# Editing a minibinder against a Sphingomonas DUF3168 protein

A tryptophan, with its broad indole ring, was the most distinctive residue of this binding site on a DUF3168 domain-containing protein from Sphingomonas. It sat among strands that also carried a glutamate, isoleucines and a phenylalanine, near a loop rich in aspartate and threonine. A 65-residue minibinder was edited against this surface, with each step compared with the parent sequence, meaning the best design up to that point. All structures and outcomes described here were computed, and none was verified by experiment.

Target sequence: MSSPIAAAELGIFDALSAGVTLAPVFQDVPDGTTAPIVILAELSGDPIGGKGSRSLRLSLTVTTEVWQEQRQPILDLQEEVRVAIDGRKLLVDGYEVTMISAGSEARQVGPAQYFGTSTFDGFVTPA

Starting binder sequence: SRPRWLVRIARFKDGKEGKWRPKRSRREAIELAQEYLASGEVEPENISILAPSAEIITAEEIRAQ

Predicted starting complex, target first:
Amino acid sequence: MSSPIAAAELGIFDALSAGVTLAPVFQDVPDGTTAPIVILAELSGDPIGGKGSRSLRLSLTVTTEVWQEQRQPILDLQEEVRVAIDGRKLLVDGYEVTMISAGSEARQVGPAQYFGTSTFDGFVTPA
Amino acid sequence: SRPRWLVRIARFKDGKEGKWRPKRSRREAIELAQEYLASGEVEPENISILAPSAEIITAEEIRAQ
Repeated sequence: MSSPIAAAELGIFDALSAGVTLAPVFQDVPDGTTAPIVILAELSGDPIGGKGSRSLRLSLTVTTEVWQEQRQPILDLQEEVRVAIDGRKLLVDGYEVTMISAGSEARQVGPAQYFGTSTFDGFVTPA
Repeated sequence: SRPRWLVRIARFKDGKEGKWRPKRSRREAIELAQEYLASGEVEPENISILAPSAEIITAEEIRAQ
């Protein structure tokens, strides 16, 4: 049986990988990787409930990057990321994971580079 | 620790497509980026470091270390 944070990471990774078509999704970025890319950057959890509870309040940051001169491609990628997990009930390893979008930003970081962050807040609870 | 510090090269000076290089620490990422800048392989506008926090460290900041 997985820990709640490990189950949450697996469920979120699987949902992103299934829903995002415009880029590969990584937890750990392989050496030599190029854009476009989605990275499951940070997932943290704080205990909630009484003693012995396995439930966590979750905070997630997903980063994105495209190597394009126009802004629209990073916005399209971020929308795929949002749709893949926002408001969905993810059932994994005996846990239920729910993530709600808390916002996203995209900015130009080079002549043909756009970088984005998307944040989510949520919970993992025993199912 | 997981190698979550990413040295990002968008383009090499010789025209080759860029790449990302993961490192386990801030120090290792800065050292590698400084090597790329010192060798002249990469123009400053084409290299940066993406931290685990999603902060971007610029070539200007890399050189100041």

In the starting model, the binder's second strand ran along the target loop from Pro30 to Thr33, and binder Trp20 reached toward target Trp67. Leu50 and Ile56 of the binder rested on target Phe115. The binder's Arg2, Arg8 and Arg21 formed salt bridges with the target's Asp28, Glu65 and Asp31, respectively.

## The binder's loops and neighboring strands

Step 1 changed Ala10 to Thr in a binder loop and was predicted to be neutral. Alanine had rested against target Gln113, and the larger threonine also reached target Trp67, while binder Glu17 lost its contact with target Thr34. The gain and loss may have offset each other, and the parent sequence kept its alanine.

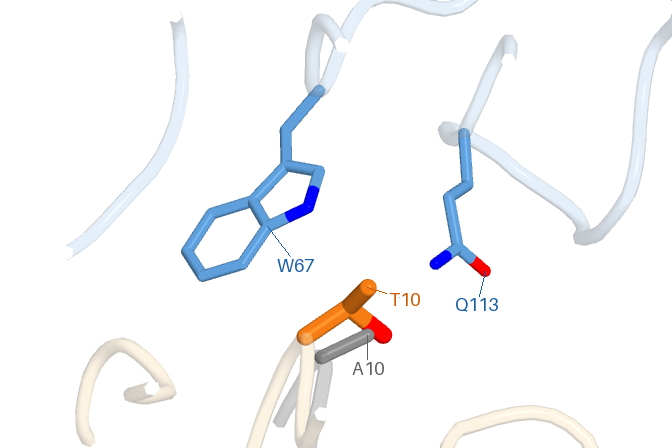
Binder Ala10 to Thr beside target Trp67 and Gln113, with the old side chain in gray, the new one in orange and target residues in blue. In every panel, a dashed line is a polar contact in that particular model; the description keeps to bonds found in a majority of the models.

Step 2 combined Arg21 to Tyr with Pro52 to Arg and was strongly disfavored by the calculation. On the binder's second strand, Arg21 had paired with target Asp31, while loop residue Pro52 had only grazed target Ala41 and Glu42. The variant could not be placed reliably on the target. Losing the salt bridge or the proline's rigidity could have been responsible.

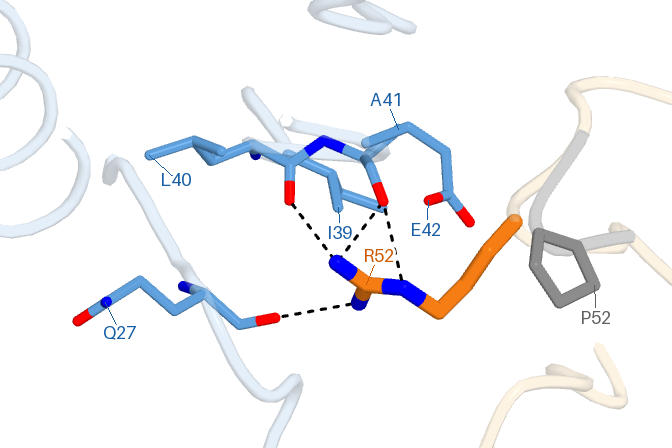
Binder Pro52 to Arg, with target Ile39, Ala41 and Glu42.

In step 3, Arg4 to Phe, Leu50 to Met and Ile56 to Asp together came out far behind in the prediction, with no dependable binding geometry. Binder Arg4 had been a peripheral loop residue, but Leu50 and Ile56, on the third and fourth strands, had both covered target Phe115. Burying an aspartate against an aromatic ring is usually costly, which made that edit a plausible but unproven cause.

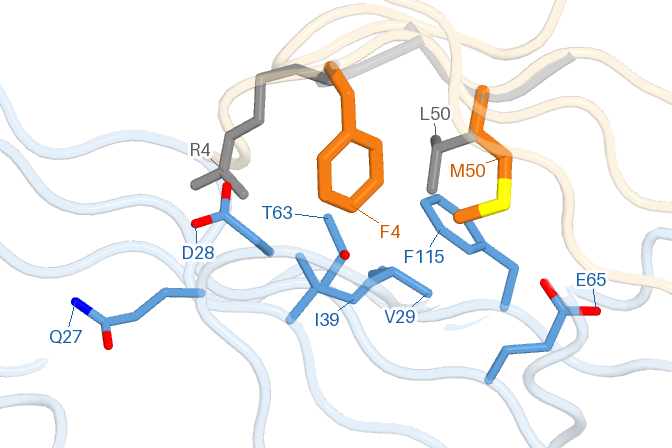
Binder Arg4 to Phe and Leu50 to Met, superimposed on the earlier design's pose, with target Asp28, Ile39 and Phe115.

Step 4, Arg4 to Asp with Leu6 to Tyr, came out about level in the prediction. On the binder's first strand, Tyr6 preserved leucine's contact with target Val29 and added a hydrogen bond to its backbone, and binder Trp20 now touched that valine too. However, the new Asp4 lay near target Asp28, where repulsion may have cancelled any benefit. Neither edit was retained.

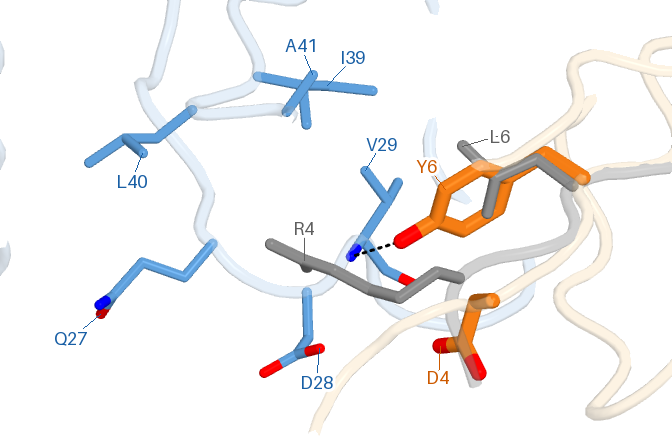
Binder Leu6 to Tyr and Arg4 to Asp near target Gln27, Asp28 and Val29.

Step 5 introduced Arg2 to Met, Glu45 to Arg and Leu50 to Phe, and was predicted to destabilize the complex greatly. It removed the charge that paired with target Asp28, reversed a loop charge near target Gln113 and enlarged the side chain facing target Phe115. The binder's position became too uncertain for new contacts to be read.

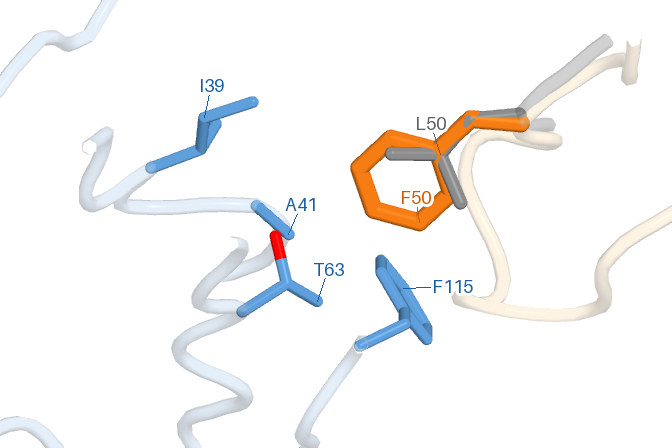
Binder Leu50 to Phe, with target Ile39, Thr63 and Phe115.

Arg2 to Ile, the only edit of step 6, was expected to reduce affinity. The salt bridge between this binder loop residue and target Asp28 gave way to a glancing contact. Isoleucine offers nothing to a carboxylate, so the result suggested that the charge pair was useful. The starting design remained the parent sequence.

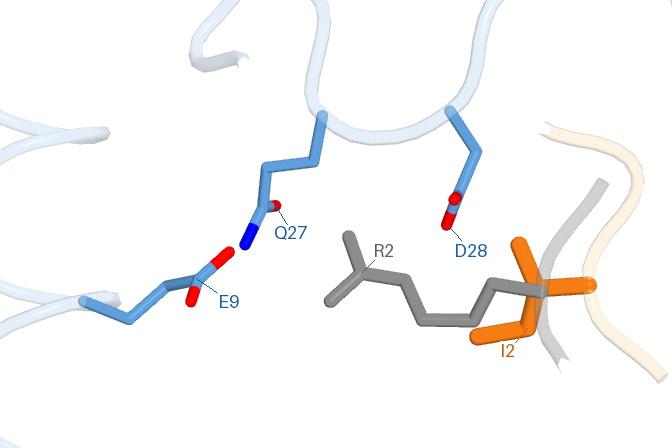
Binder Arg2 to Ile, with target Glu9, Gln27 and Asp28.

## Around target Trp67

Step 7 changed Ile9 to Ala on the first strand and was favored by the calculation. Both side chains made only marginal contact with target Trp67, but with alanine present, binder Trp20 gained packing against target Thr34. Trimming the side chain may have let the neighboring strand settle closer to the target loop. Ala9 entered the parent sequence.

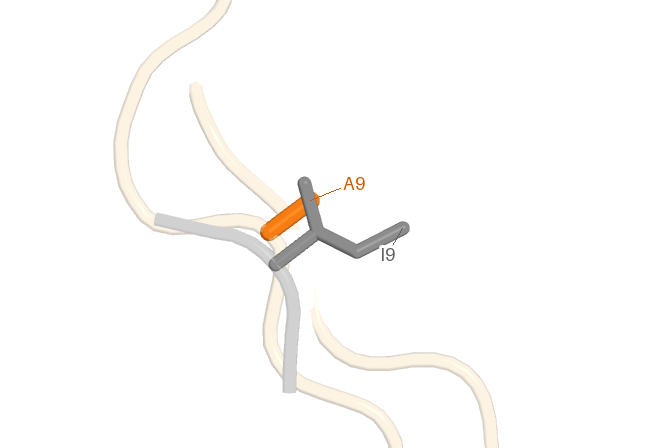
Binder Ile9 to Ala, with no target residue near enough to be drawn.

In step 8, Ala10 to Pro was predicted to be strongly deleterious and was set aside. In the new parent sequence, this loop alanine lay against target Trp67 and Gln113, and proline did the same. The contacts therefore did not explain the result, although proline's restricted backbone might have strained the loop in this sequence.

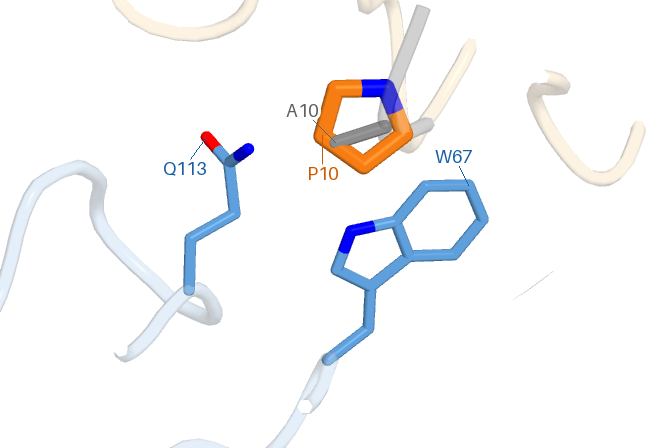
Binder Ala10 to Pro beside target Trp67 and Gln113.

Step 9 joined Trp5 to Tyr, Ala10 to Pro and Trp20 to Phe, and came out far ahead in the prediction. Binder position 5, on the first strand, had no persistent target contact before or after. Pro10 touched target Trp67 but no longer Gln113. Binder Phe20 kept the backbone hydrogen bonds to target Gly32 and Thr33, along with packing against target Thr33, Thr34, Ile37, Glu65 and Trp67. It gave up target Ile39 and gained Val29 and Ala35.

The smaller ring may have fitted better between the target's loop and strands, though no single edit could be credited. Since the proline had fared poorly alone, one or both of its companions apparently outweighed or removed its cost. All three edits were carried forward.

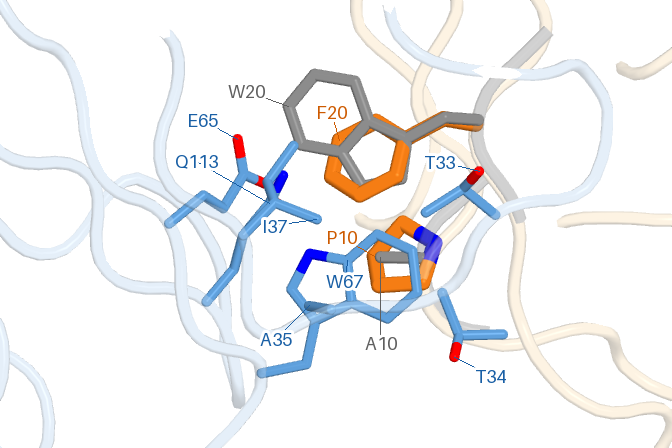
Binder Trp20 to Phe and Ala10 to Pro, with target Thr33, Ala35, Ile37, Trp67 and Gln113.

The calculation strongly disfavored step 10, which made Lys19 to Ser, Phe20 to Tyr and Glu45 to Ser. The serines kept the existing contacts with target Gly32 and Pro111, respectively, and tyrosine retained the ring's packing while adding a hydrogen bond to target Glu65. Binder Pro10 gained target Gln113, and binder Glu17 lost target Thr34. These modest changes gave no clear reason for so large a setback.

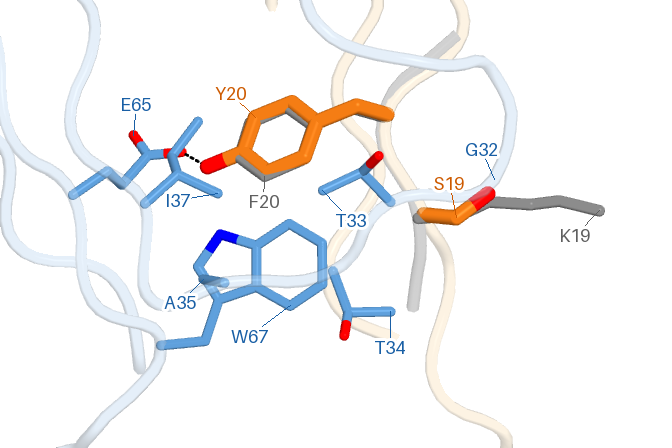
Binder Phe20 to Tyr and Lys19 to Ser, with target Gly32, Glu65 and Trp67.

## Target Phe115 and the Pro30 to Thr34 loop

Step 11, comprising Leu6 to Ile, Leu50 to Phe and Ala54 to Glu, was expected to reduce affinity sharply. Binder Ile6 only brushed target Val29, against which leucine had packed, and Glu54 on the fourth strand made faint contacts without forming a salt bridge to target Arg107. Binder Phe50 still met target Phe115, but Ile56 no longer did, perhaps displaced by the larger ring. Looser hydrophobic packing may have outweighed a new contact between binder Pro10 and target Gln113.

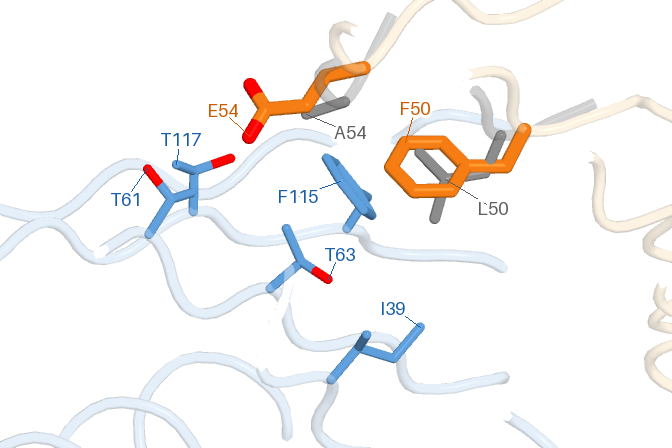
Binder Ala54 to Glu and Leu50 to Phe, with target Thr61, Thr63, Phe115 and Thr117.

Step 12 made Leu50 to Val alone and came out behind in the prediction. Valine still lay against target Phe115, so no lost contact accounted for the difference. Being shorter and branched nearer the backbone, it may have covered the ring less well than leucine, which stayed in the parent sequence.

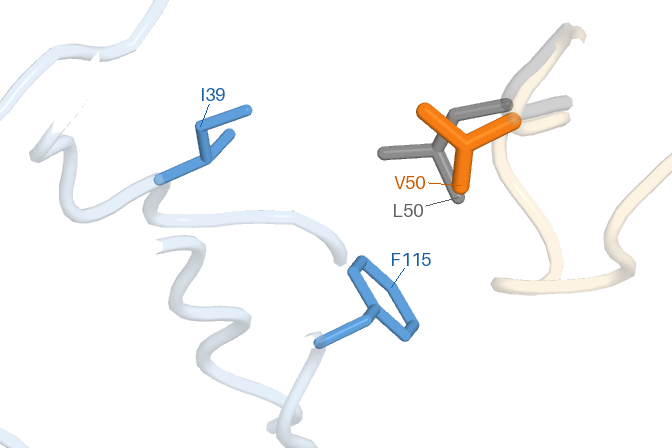
Binder Leu50 to Val beside target Ile39 and Phe115.

In step 13, Lys19 to Ser, Phe20 to Tyr and Pro22 to Ser, all on the second strand, were predicted to destabilize the complex severely. Binder Ser19 again touched target Gly32, Tyr20 again bonded to target Glu65, and binder Glu17 again lost target Thr34. Ser22 replaced proline's packing against target Pro30 and Asp31 with a backbone hydrogen bond to Asp31. The added polar contacts apparently did not repay what the edits had cost.

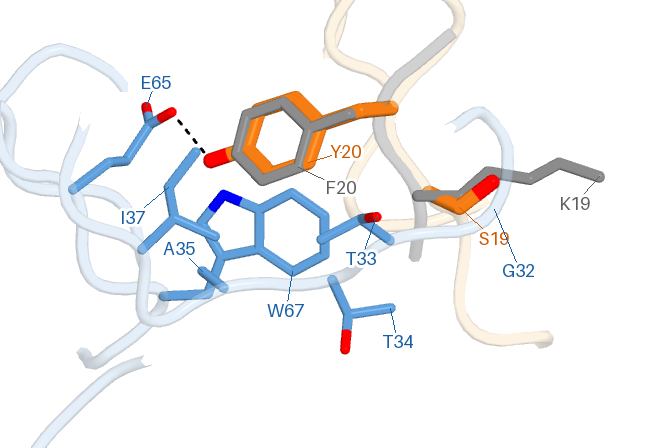
Binder Phe20 to Tyr and Lys19 to Ser, with target Gly32, Thr33, Thr34 and Glu65.

Step 14 brought together Glu45 to Asp, Ser48 to Ala and Leu50 to Tyr, and was predicted to be highly deleterious. Binder Asp45 stayed on target Pro111, while Ala48 on the third strand lost serine's faint contact with target Gln113. Tyr50 kept target Phe115 and both touched and hydrogen-bonded to target Glu65. Around it, binder Arg8 gained a hydrogen bond to the backbone of target Val109, Arg8 and Pro10 met target Gln113, and binder Ile56 lost its packing against that valine. The bulkier ring may have forced an unfavorable rearrangement, but its effect was not isolated.

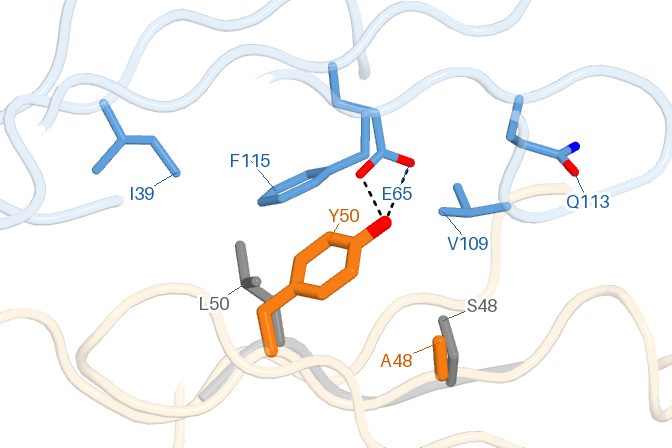
Binder Leu50 to Tyr and Ser48 to Ala, with target Glu65, Val109, Gln113 and Phe115.

Lys19 to His, Phe20 to Thr and Arg21 to Lys made up step 15, which came out far behind in the prediction. Binder His19 still touched target Gly32, and Lys21 preserved the salt bridge with target Asp31. Thr20 kept the backbone pairing and added a hydrogen bond to the backbone of target Thr33, but of the ring's packing partners only target Trp67 remained. An underfilled pocket was the likeliest explanation.

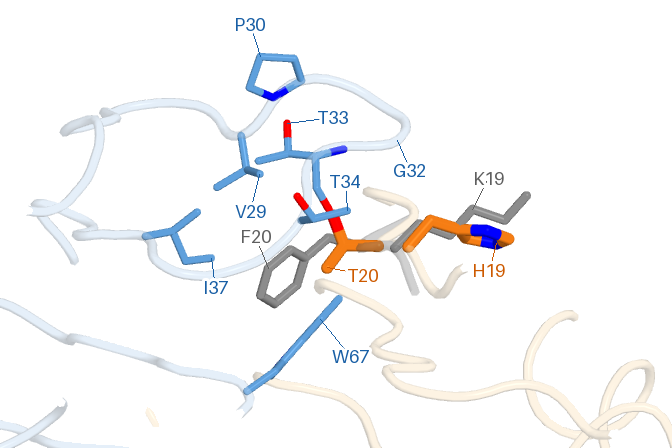
Binder Phe20 to Thr and Lys19 to His, with target Gly32, Thr33, Ile37 and Trp67.

Step 16, Pro22 to Leu, was strongly disfavored by the calculation. Leucine touched target Asp31 and made a backbone hydrogen bond to it, but lost target Pro30, as serine had. With both a polar and a nonpolar replacement losing that contact, proline's compact ring and fixed backbone seemed to matter more than hydrophobicity alone.

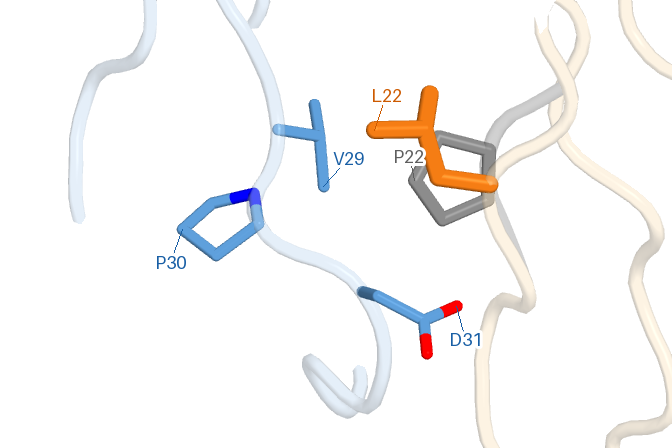
Binder Pro22 to Leu beside target Val29, Pro30 and Asp31.

## Around target Glu65

Step 17 made Phe20 to Tyr by itself and was expected to reduce affinity. The packing partners and backbone pairing were unchanged, and tyrosine added its hydrogen bond to target Glu65. A hydroxyl must shed water and find room to enter a pocket, and here that cost may have exceeded the bond's value. The setback was smaller than in steps 10 and 13, suggesting that their other edits had added penalties. The parent sequence was still that of step 9.

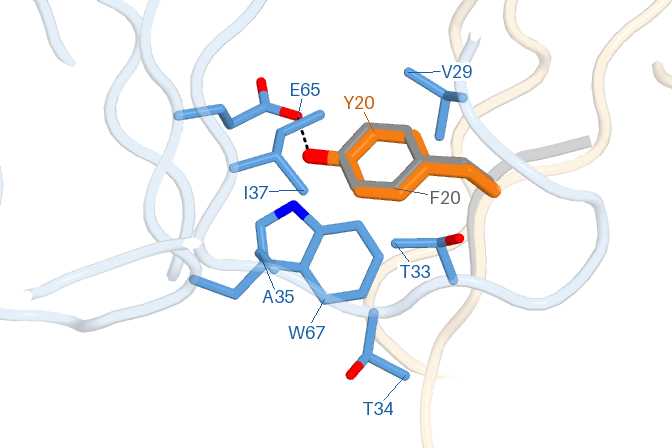
Binder Phe20 to Tyr, with target Ala35, Ile37, Glu65 and Trp67.

Step 18 paired Arg8 to Met with Lys19 to Leu and was predicted to stabilize the complex. On the first strand, binder Met8 gave up the salt bridge to target Glu65 and only skimmed that residue and Gln113. Leu19 lay against target Gly32 as lysine had, and binder Pro10 gained contact with target Gln113. The contacts did not readily explain the gain, since that Pro10 contact had also appeared in disfavored variants. The salt bridge may have been costly to desolvate, or the uncharged side chains may have suited the binder's strands better. Both edits joined the parent sequence.

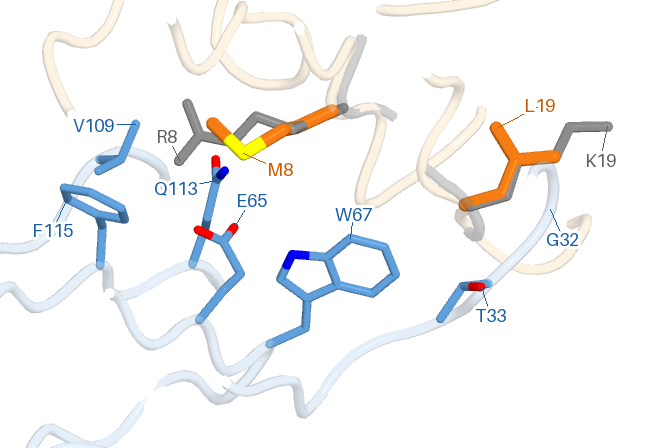
Binder Lys19 to Leu and Arg8 to Met, with target Gly32, Glu65 and Gln113.

In step 19, Pro10 to Lys, Phe20 to Lys and Glu45 to Asp were predicted to be severely deleterious, and no trustworthy arrangement of the complex emerged. Binder Pro10 and Phe20 had both packed against target Trp67, and Glu45 against target Pro111. Putting a charge where the phenyl ring had been enclosed was probably costly, although the edits could not be separated. None was kept.

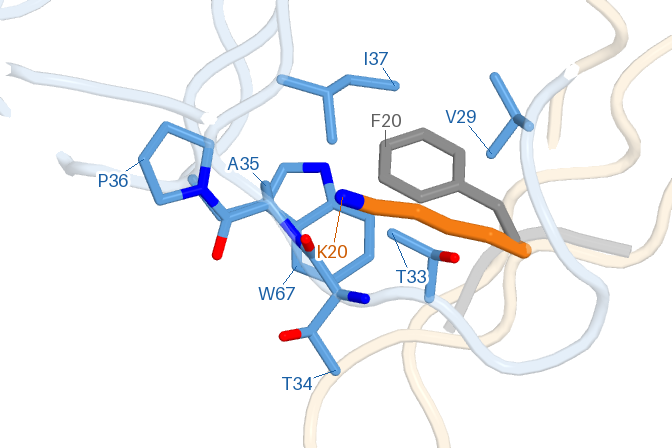
Binder Phe20 to Lys, superimposed on the earlier design's pose, with target Val29, Ala35, Ile37 and Trp67.

## The interface as a whole

The best design was the one from step 18, which came out far ahead of the start in the prediction and had a confidently modelled interface. It carried Trp5 to Tyr, Arg8 to Met, Ile9 to Ala, Ala10 to Pro, Lys19 to Leu and Trp20 to Phe.

Final binder sequence: SRPRYLVMAPRFKDGKEGLFRPKRSRREAIELAQEYLASGEVEPENISILAPSAEIITAEEIRAQ

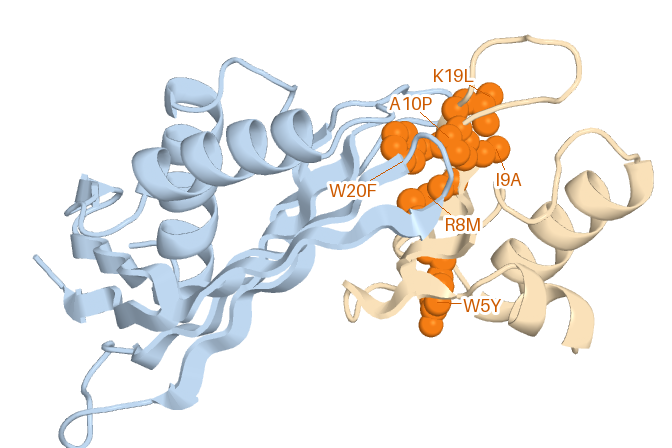
The whole final complex, with the target in pale blue, the binder in pale orange and the side chains that differ from the start as orange spheres.

The predictions favored a binder whose second strand paired with the backbone of target Gly32 and Thr33 and set a phenylalanine at position 20 among target Ala35, Ile37, Glu65 and Trp67. Around that anchor they favored binder Pro22 against target Pro30, Leu50 against target Phe115, Arg2 opposite target Asp28, and a small alanine at position 9.

Support for other positions came only from combined edits. The best model retained binder Leu6 on target Val29, Ile56 on target Val109 and Phe115, and Arg21 opposite target Asp31. Uncharged side chains at binder positions 8 and 19 were favored as a pair, and Pro10 only alongside the edits at positions 5 and 20.

The predictions argued against a hydroxyl on the ring at binder position 20, and against variants with a small or charged residue there. They also disfavored replacing Pro22, shortening Leu50, and every combination that made position 50 aromatic. Overall, they favored closely fitted nonpolar side chains with salt bridges to the target's loop aspartates, while added hydrogen bonds brought no predicted gain in the variants that made them.